Shaping a minibinder against a HIT domain protein

A phenylalanine in a loop of the target, a HIT domain-containing protein from Wohlfahrtiimonas, offers its aromatic ring to the third helix of a 64-residue minibinder.

Target sequence: MILDARIEQSTFFVAKLPLCNVYLQNESRFPWLVLVPRRDDVAELIDLSEVDQQQAMREMALTARVMQGLFSPDKLNVANLGNVVKQLHIHVVARFATDAAWPDPIWGKFSAPIAYSEAEAAALVKKLQAALVEVL

Starting binder: SPYDIDPETARKVLAMFAEHGGSISSMSIEELRELLKEAGVTDLSDEEVREAATRVQIRAVANA

Co-folded model of the target and the binder:
Amino acid sequence: MILDARIEQSTFFVAKLPLCNVYLQNESRFPWLVLVPRRDDVAELIDLSEVDQQQAMREMALTARVMQGLFSPDKLNVANLGNVVKQLHIHVVARFATDAAWPDPIWGKFSAPIAYSEAEAAALVKKLQAALVEVL
Amino acid sequence: SPYDIDPETARKVLAMFAEHGGSISSMSIEELRELLKEAGVTDLSDEEVREAATRVQIRAVANA
Repeated sequence: MILDARIEQSTFFVAKLPLCNVYLQNESRFPWLVLVPRRDDVAELIDLSEVDQQQAMREMALTARVMQGLFSPDKLNVANLGNVVKQLHIHVVARFATDAAWPDPIWGKFSAPIAYSEAEAAALVKKLQAALVEVL
Repeated sequence: SPYDIDPETARKVLAMFAEHGGSISSMSIEELRELLKEAGVTDLSDEEVREAATRVQIRAVANA
């Protein structure tokens, strides 16, 4: 599987799950993970086999539980979009009633991300990686 | 970043957050200013306080 350059350039690698790679989106206003199934030529969830669809759902749910446990968000937002980056990727976002976009979706809300510093990203990746490994 | 905090401060901030049920929405502006001051974040308008507290909470999770 070749990762789309726009995902690679905008994220930090977190973990490798049985089906998906997990990335942290470089947008510090929201805890935001992106799951990418390691399958070639997959643009939509329905392009996956039924077994892989079920596995993707399990890995999304596992990731969502980790996000909930770490951040205690008011809501989780889970979405597949793909209007710009066609490669199938699943967003899992921790949302707070006090966050910068509430009650709006975060997609399309801001013209530019607020990047993590290198140290900020490394600390968060380490925390997320440890939490994901613990529940595999 | 004004939200970089050391591990001991991060744990104190998380403890303050937990004392109020874990929800920034349920905390008063005064309570949030106390939390932000512990994290070294001051000189904010009332309109800025709730988002800043959200950013500090996220950073505290990462660094605790």

That phenylalanine is F96, and binder T54 and I58 rest against it. Along the same helix, binder R55 hydrogen bonds to target S28, and binder R59 forms a salt bridge with target E120. All structures and outcomes here come from computation, not from experiment. Each design mutates the running best, initially the starting binder.

Problem: Would the D4I/R59G variant be a stronger or a weaker candidate for binding the target?

Solution: Far weaker, by prediction, so it is dropped. Binder I4 removes a negative charge near target E120 and meets target I114. However, G59 gives up the salt bridge to E120, which binder R55 takes over. Glycine may also loosen the helix, though neither mutation is tested alone.

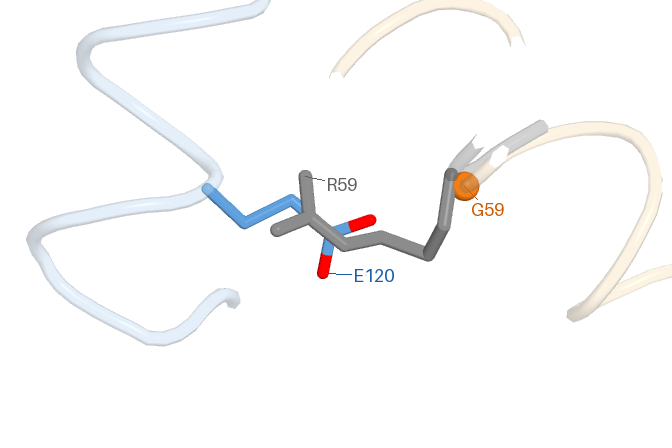
R59G beside target E120, with the old side chain in gray, the new in orange and target residues in blue. Throughout, dashed lines are the polar contacts of just the one model drawn; some don't hold up in repeat predictions, and the text doesn't count them.

Problem: How does R50L/E51F look for binding?

Solution: Poor; predicted binding deteriorates, and the starting binder stays. Binder L50 still touches target T98, and F51 adds target R29 to its contact with A100. Farther along, binder A62 leaves target A123. Replacing two charged residues with greasy ones may suit this fairly polar patch badly.

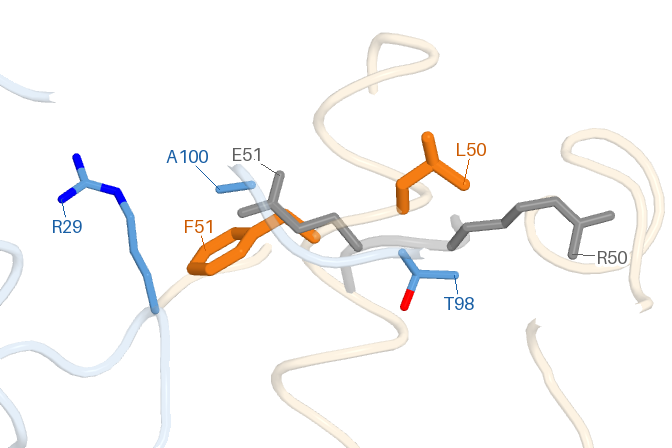
R50L/E51F with target R29, T98 and A100.

Problem: Would swapping the running best for the S23K/A62M variant improve our hit?

Solution: No, it is a predicted setback and is discarded. Binder S23 only grazes target D74, whereas K23 forms a salt bridge with it and hydrogen bonds to the target P73 backbone. Binder M62 keeps target L124 but trades A123 for Y116. Methionine may be too bulky here, but the pair shares the result.

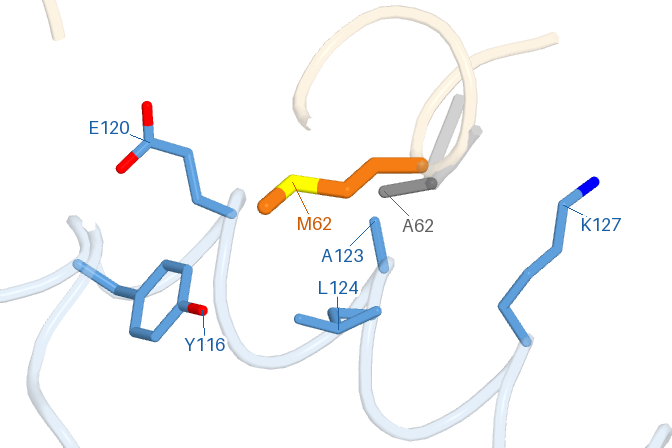
A62M among target Y116, A123 and L124.

Problem: Any binding penalty from I58V/A62S?

Solution: Yes, a large predicted penalty, so neither mutation is kept. Binder V58 retains target P31 and F96 and adds F71, while S62 retains target A123 and L124. These contacts do not explain the loss. Possibly valine fills its space less well, or serine's hydroxyl sits poorly among nonpolar neighbors.

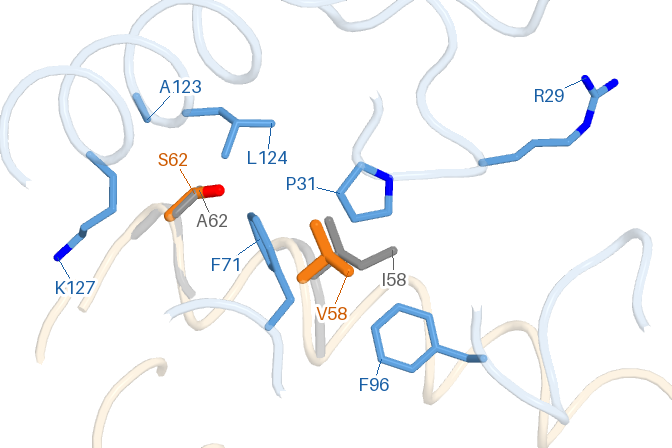
I58V/A62S with target P31, F71, F96, A123 and L124.

Problem: Can you tell me whether I24V/R55H improves or worsens binding to the target?

Solution: It improves modelled binding and becomes the running best. Binder H55 keeps arginine's contacts with target S28 and R29, adds a hydrogen bond to the S28 backbone and reaches I114. Binder V24 stays against target T98, and binder N63 gains a hydrogen bond to target E120. The compact histidine ring may fit better, although its effect is not isolated.

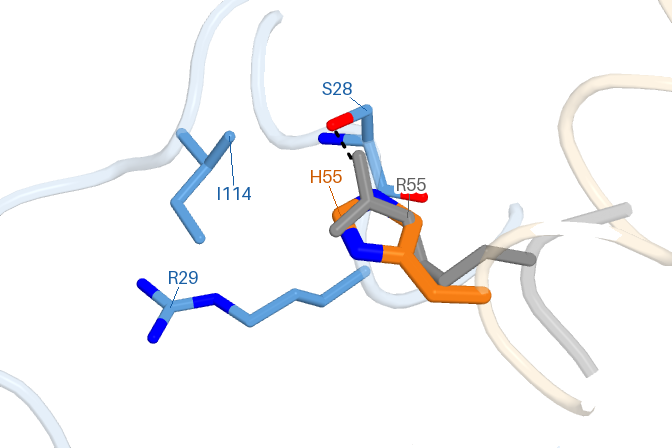
R55H with target S28, R29 and I114.

Problem: Would the V24L/R59S variant be a stronger or a weaker candidate?

Solution: Stronger, the prediction suggests, and both mutations carry forward. Binder S59 replaces the salt bridge to target E120 with a hydrogen bond, while L24 only brushes target T98. Binder S1 now hydrogen bonds to target A115 and E120, as binder N63 lets go. A small polar residue at 59 may make room for the binder's N-terminus.

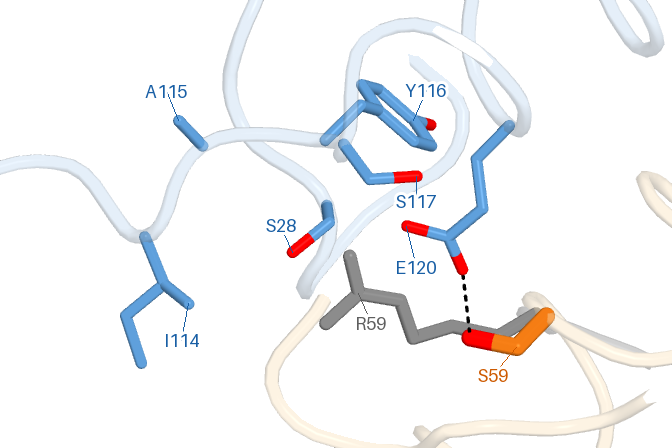
R59S with target S28, A115 and E120.

Problem: How does Q57Y look for binding?

Solution: Promising: predicted binding improves, giving a new running best. Binder Q57 hardly reaches target F71 and F96, but Y57 lies against both and hydrogen bonds to the F71 backbone. This lone mutation earns the credit, probably because tyrosine brings both a ring for the aromatic patch and a hydrogen bond donor.

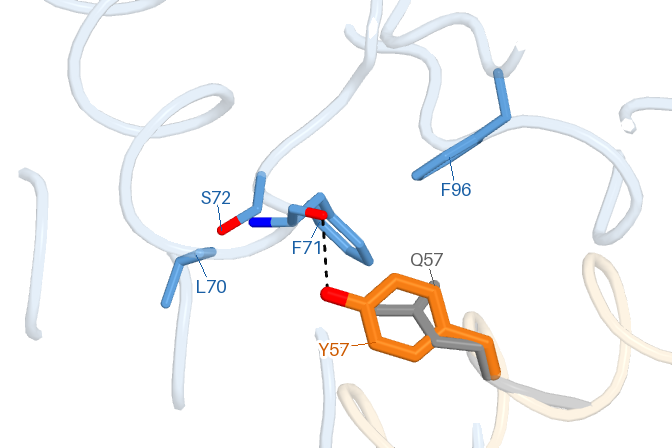
Q57Y beside target F71 and F96.

Problem: Would swapping the running best for the V61N variant improve our hit?

Solution: No, the model shows a setback, so valine stays. Binder N61 still touches target F71 and gains a backbone hydrogen bond to target K127, but binder F17 loses target S72. A polar amide is probably a poorer neighbor for phenylalanine than valine is.

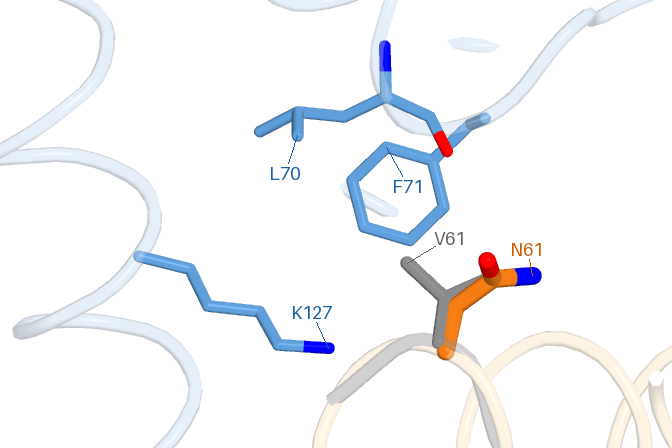
V61N with target L70, F71 and K127.

Problem: Any binding penalty from Y57W?

Solution: Yes, a penalty is predicted, and tyrosine remains. Binder W57 makes the same kinds of contact with target F71 and F96. Elsewhere, despite some gains, binder S1 loses a hydrogen bond to target E120, and binder H55 loses its bond to the target S28 backbone. The larger ring may nudge the whole binder.

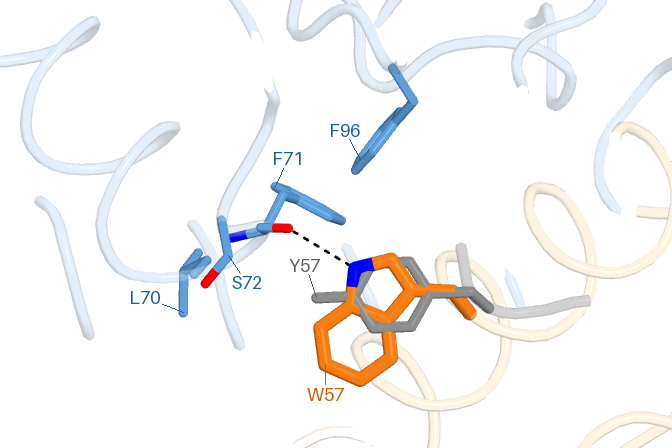
Y57W beside target F71 and F96.

Problem: Can you tell me whether I58E improves or worsens binding?

Solution: It greatly worsens predicted binding and is rejected. Binder I58 nestles against target P31 and F96, whereas the variant cannot be placed reliably, leaving its contacts unknown. The likely cost is burying a charge against a nonpolar surface.

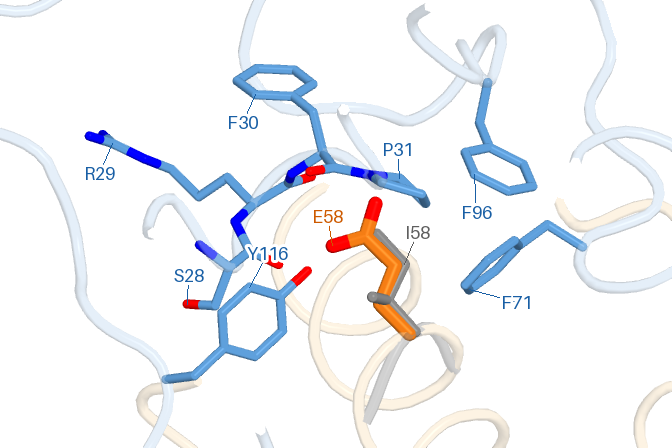
I58E laid onto the earlier design's pose, near target P31, F71 and F96.

Problem: Would the R50D variant be a stronger or a weaker candidate?

Solution: Neither; it seems equivalent in the model, and the running best stands. Arginine and aspartate at binder position 50 both touch target T98. Since reversing the charge changes so little, this contact probably does not depend on charge.

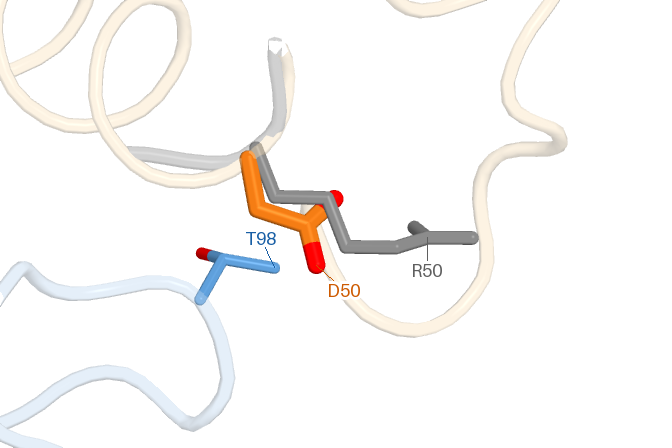
R50D next to target T98.

Problem: How does S1Y/H55E look for binding?

Solution: Very poor; computed binding deteriorates sharply, and the pair is dropped. Binder Y1 loses serine's hydrogen bonds to target A115 and E120 and merely skims I114. Binder E55 keeps target R29 but loses S28 and I114. Either set of lost hydrogen bonds could be responsible.

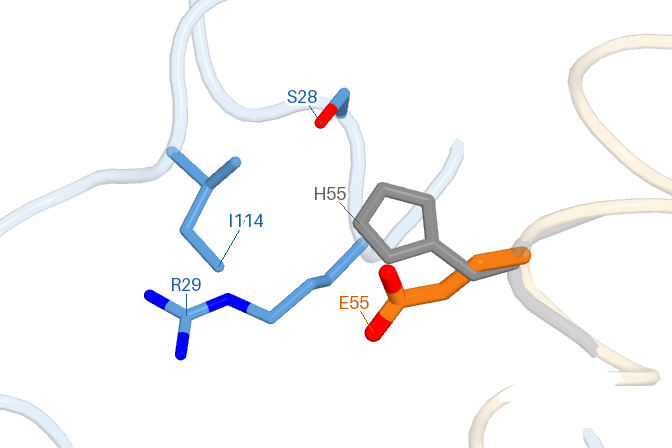
H55E with target S28, R29 and I114.

Problem: Would swapping the running best for the L24F variant improve our hit?

Solution: No, a setback is expected, so leucine stays. Binder F24 settles against target F96 and T98, which leucine only brushes. Meanwhile, binder S1 loses hydrogen bonds to target A115 and E120, and binder F17 leaves target S72. The rigid ring may gain local contact at the expense of the wider fit.

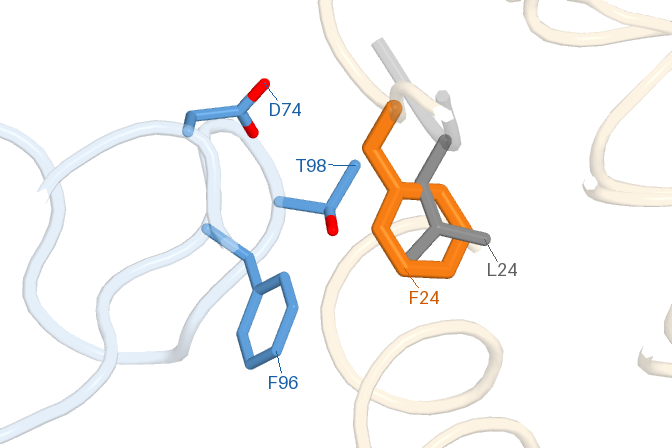
L24F with target D74, F96 and T98.

Problem: Any binding penalty from L24M/E51S?

Solution: None is predicted, and no bonus either, so the running best is unchanged. Binder M24 leans on target F96 and T98, while binder F17 loses target S72. Like glutamate, binder S51 touches target A100 and bonds backbone to backbone with T98, which suggests that the glutamate's charge is dispensable.

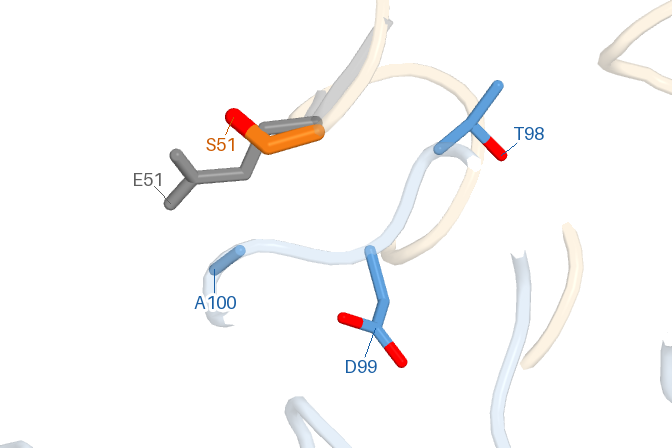
E51S with target T98, D99 and A100.

Problem: Can you tell me whether L24K improves or worsens binding?

Solution: It worsens predicted binding and is set aside. Binder K24 rests on target F96 but lacks leucine's faint contact with T98, and binder F17 again leaves target S72. A charged side chain may be harder to accommodate here than a nonpolar one.

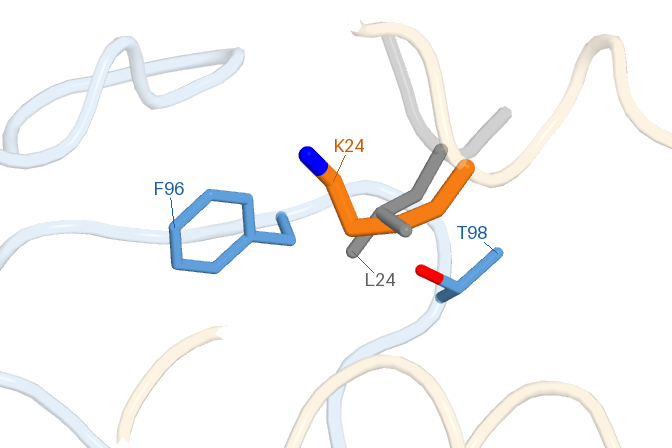
L24K near target F96 and T98.

Problem: Would the S1F/Y57R variant be a stronger or a weaker candidate?

Solution: Much weaker, as modelled, so it is not kept. Binder F1 loses serine's hydrogen bonds to target A115 and E120. Binder R57 still touches target F96 and bonds to the F71 backbone, but no longer lies against F71. Both losses plausibly matter, and this design cannot separate them.

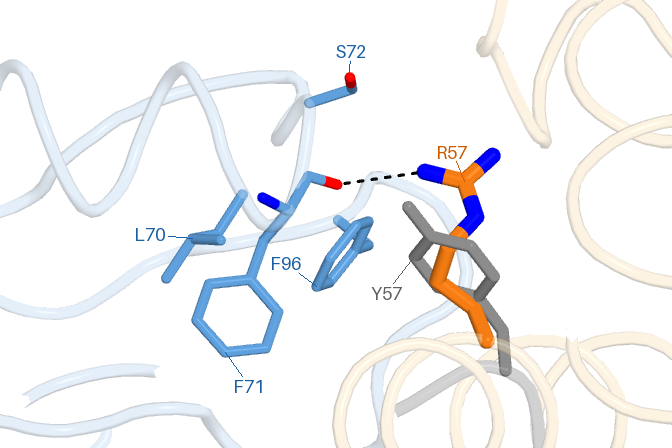
Y57R beside target F71 and F96.

Problem: How does G22S look for binding?

Solution: Unremarkable, with predicted binding about the same, and glycine is retained. Binder G22 scarcely meets target S72, and S22 has no lasting target contact. This loop position appears to lie at the margin of the interface.

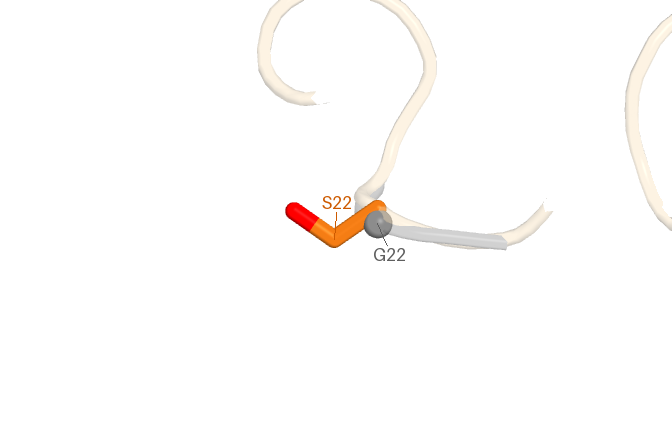
G22S, with no target residue close enough to be drawn.

Problem: Would swapping the running best for the T54G/A62Y variant improve our hit?

Solution: No, it is a large predicted setback and is discarded. Binder T54 hydrogen bonds to target T98 and touches F96 and D99, while binder A62 meets target L124. The variant has no dependable modelled placement. Glycine removes a well-connected side chain and tyrosine may crowd a small space, so either could be the cause.

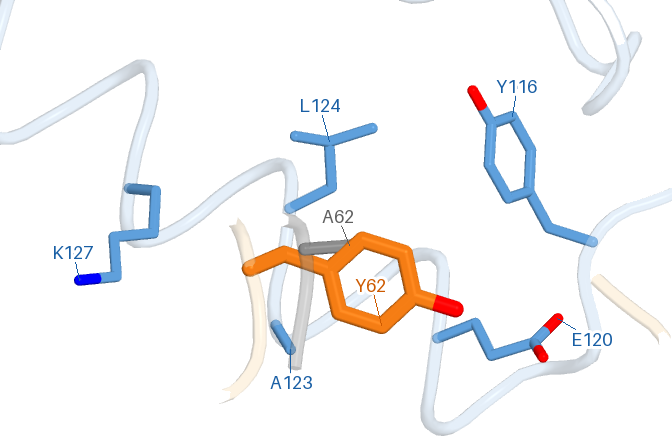
A62Y with target Y116, A123 and L124.

The best design overall carries I24L/R55H/Q57Y/R59S relative to the start. It is predicted to bind far better, and its interface is modelled with confidence.

Final binder: SPYDIDPETARKVLAMFAEHGGSLSSMSIEELRELLKEAGVTDLSDEEVREAATHVYISAVANA

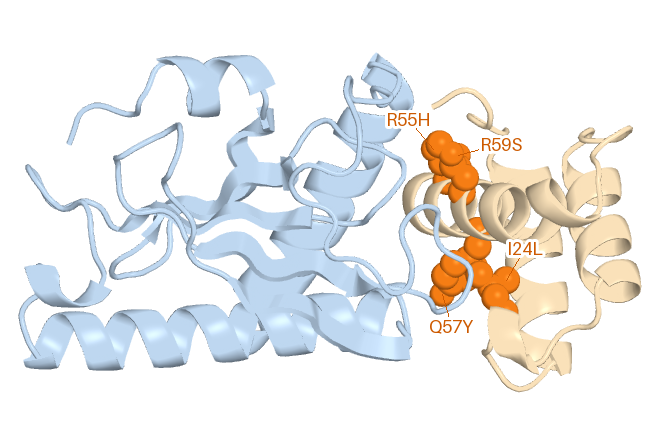
The whole final complex, with the target in pale blue, the binder in pale orange and side chains that differ from the start as orange spheres.

The predictions favor a third helix that covers the target's nonpolar patch. Binder Y57 lies against target F71 and F96, binder I58 against target P31 and F96, binder V61 against target F71, and the small binder A62 against target L124. Single mutations support the choices at 57, 58 and 61, while the case for alanine at 62 rests on paired ones.

Around that patch, the predictions favor compact hydrogen bonding residues: binder T54 for target T98, binder H55 for target S28, binder S59 for target E120, and binder S1 for target A115 and E120. These preferences also come from paired mutations. Binder positions 22, 50 and 51 tolerate small polar replacements, and position 24 appears to suit a nonpolar side chain without a ring.

The predictions argue against glutamate at binder position 58, asparagine at 61, tryptophan at 57, and lysine or phenylalanine at 24. With less certainty about the individual cause, they also disfavor glycine at 54 or 59, glutamate at 55, arginine at 57, and bulk at 1 or 62. On this target, a new contact is worth judging by what happens to the rest of the interface.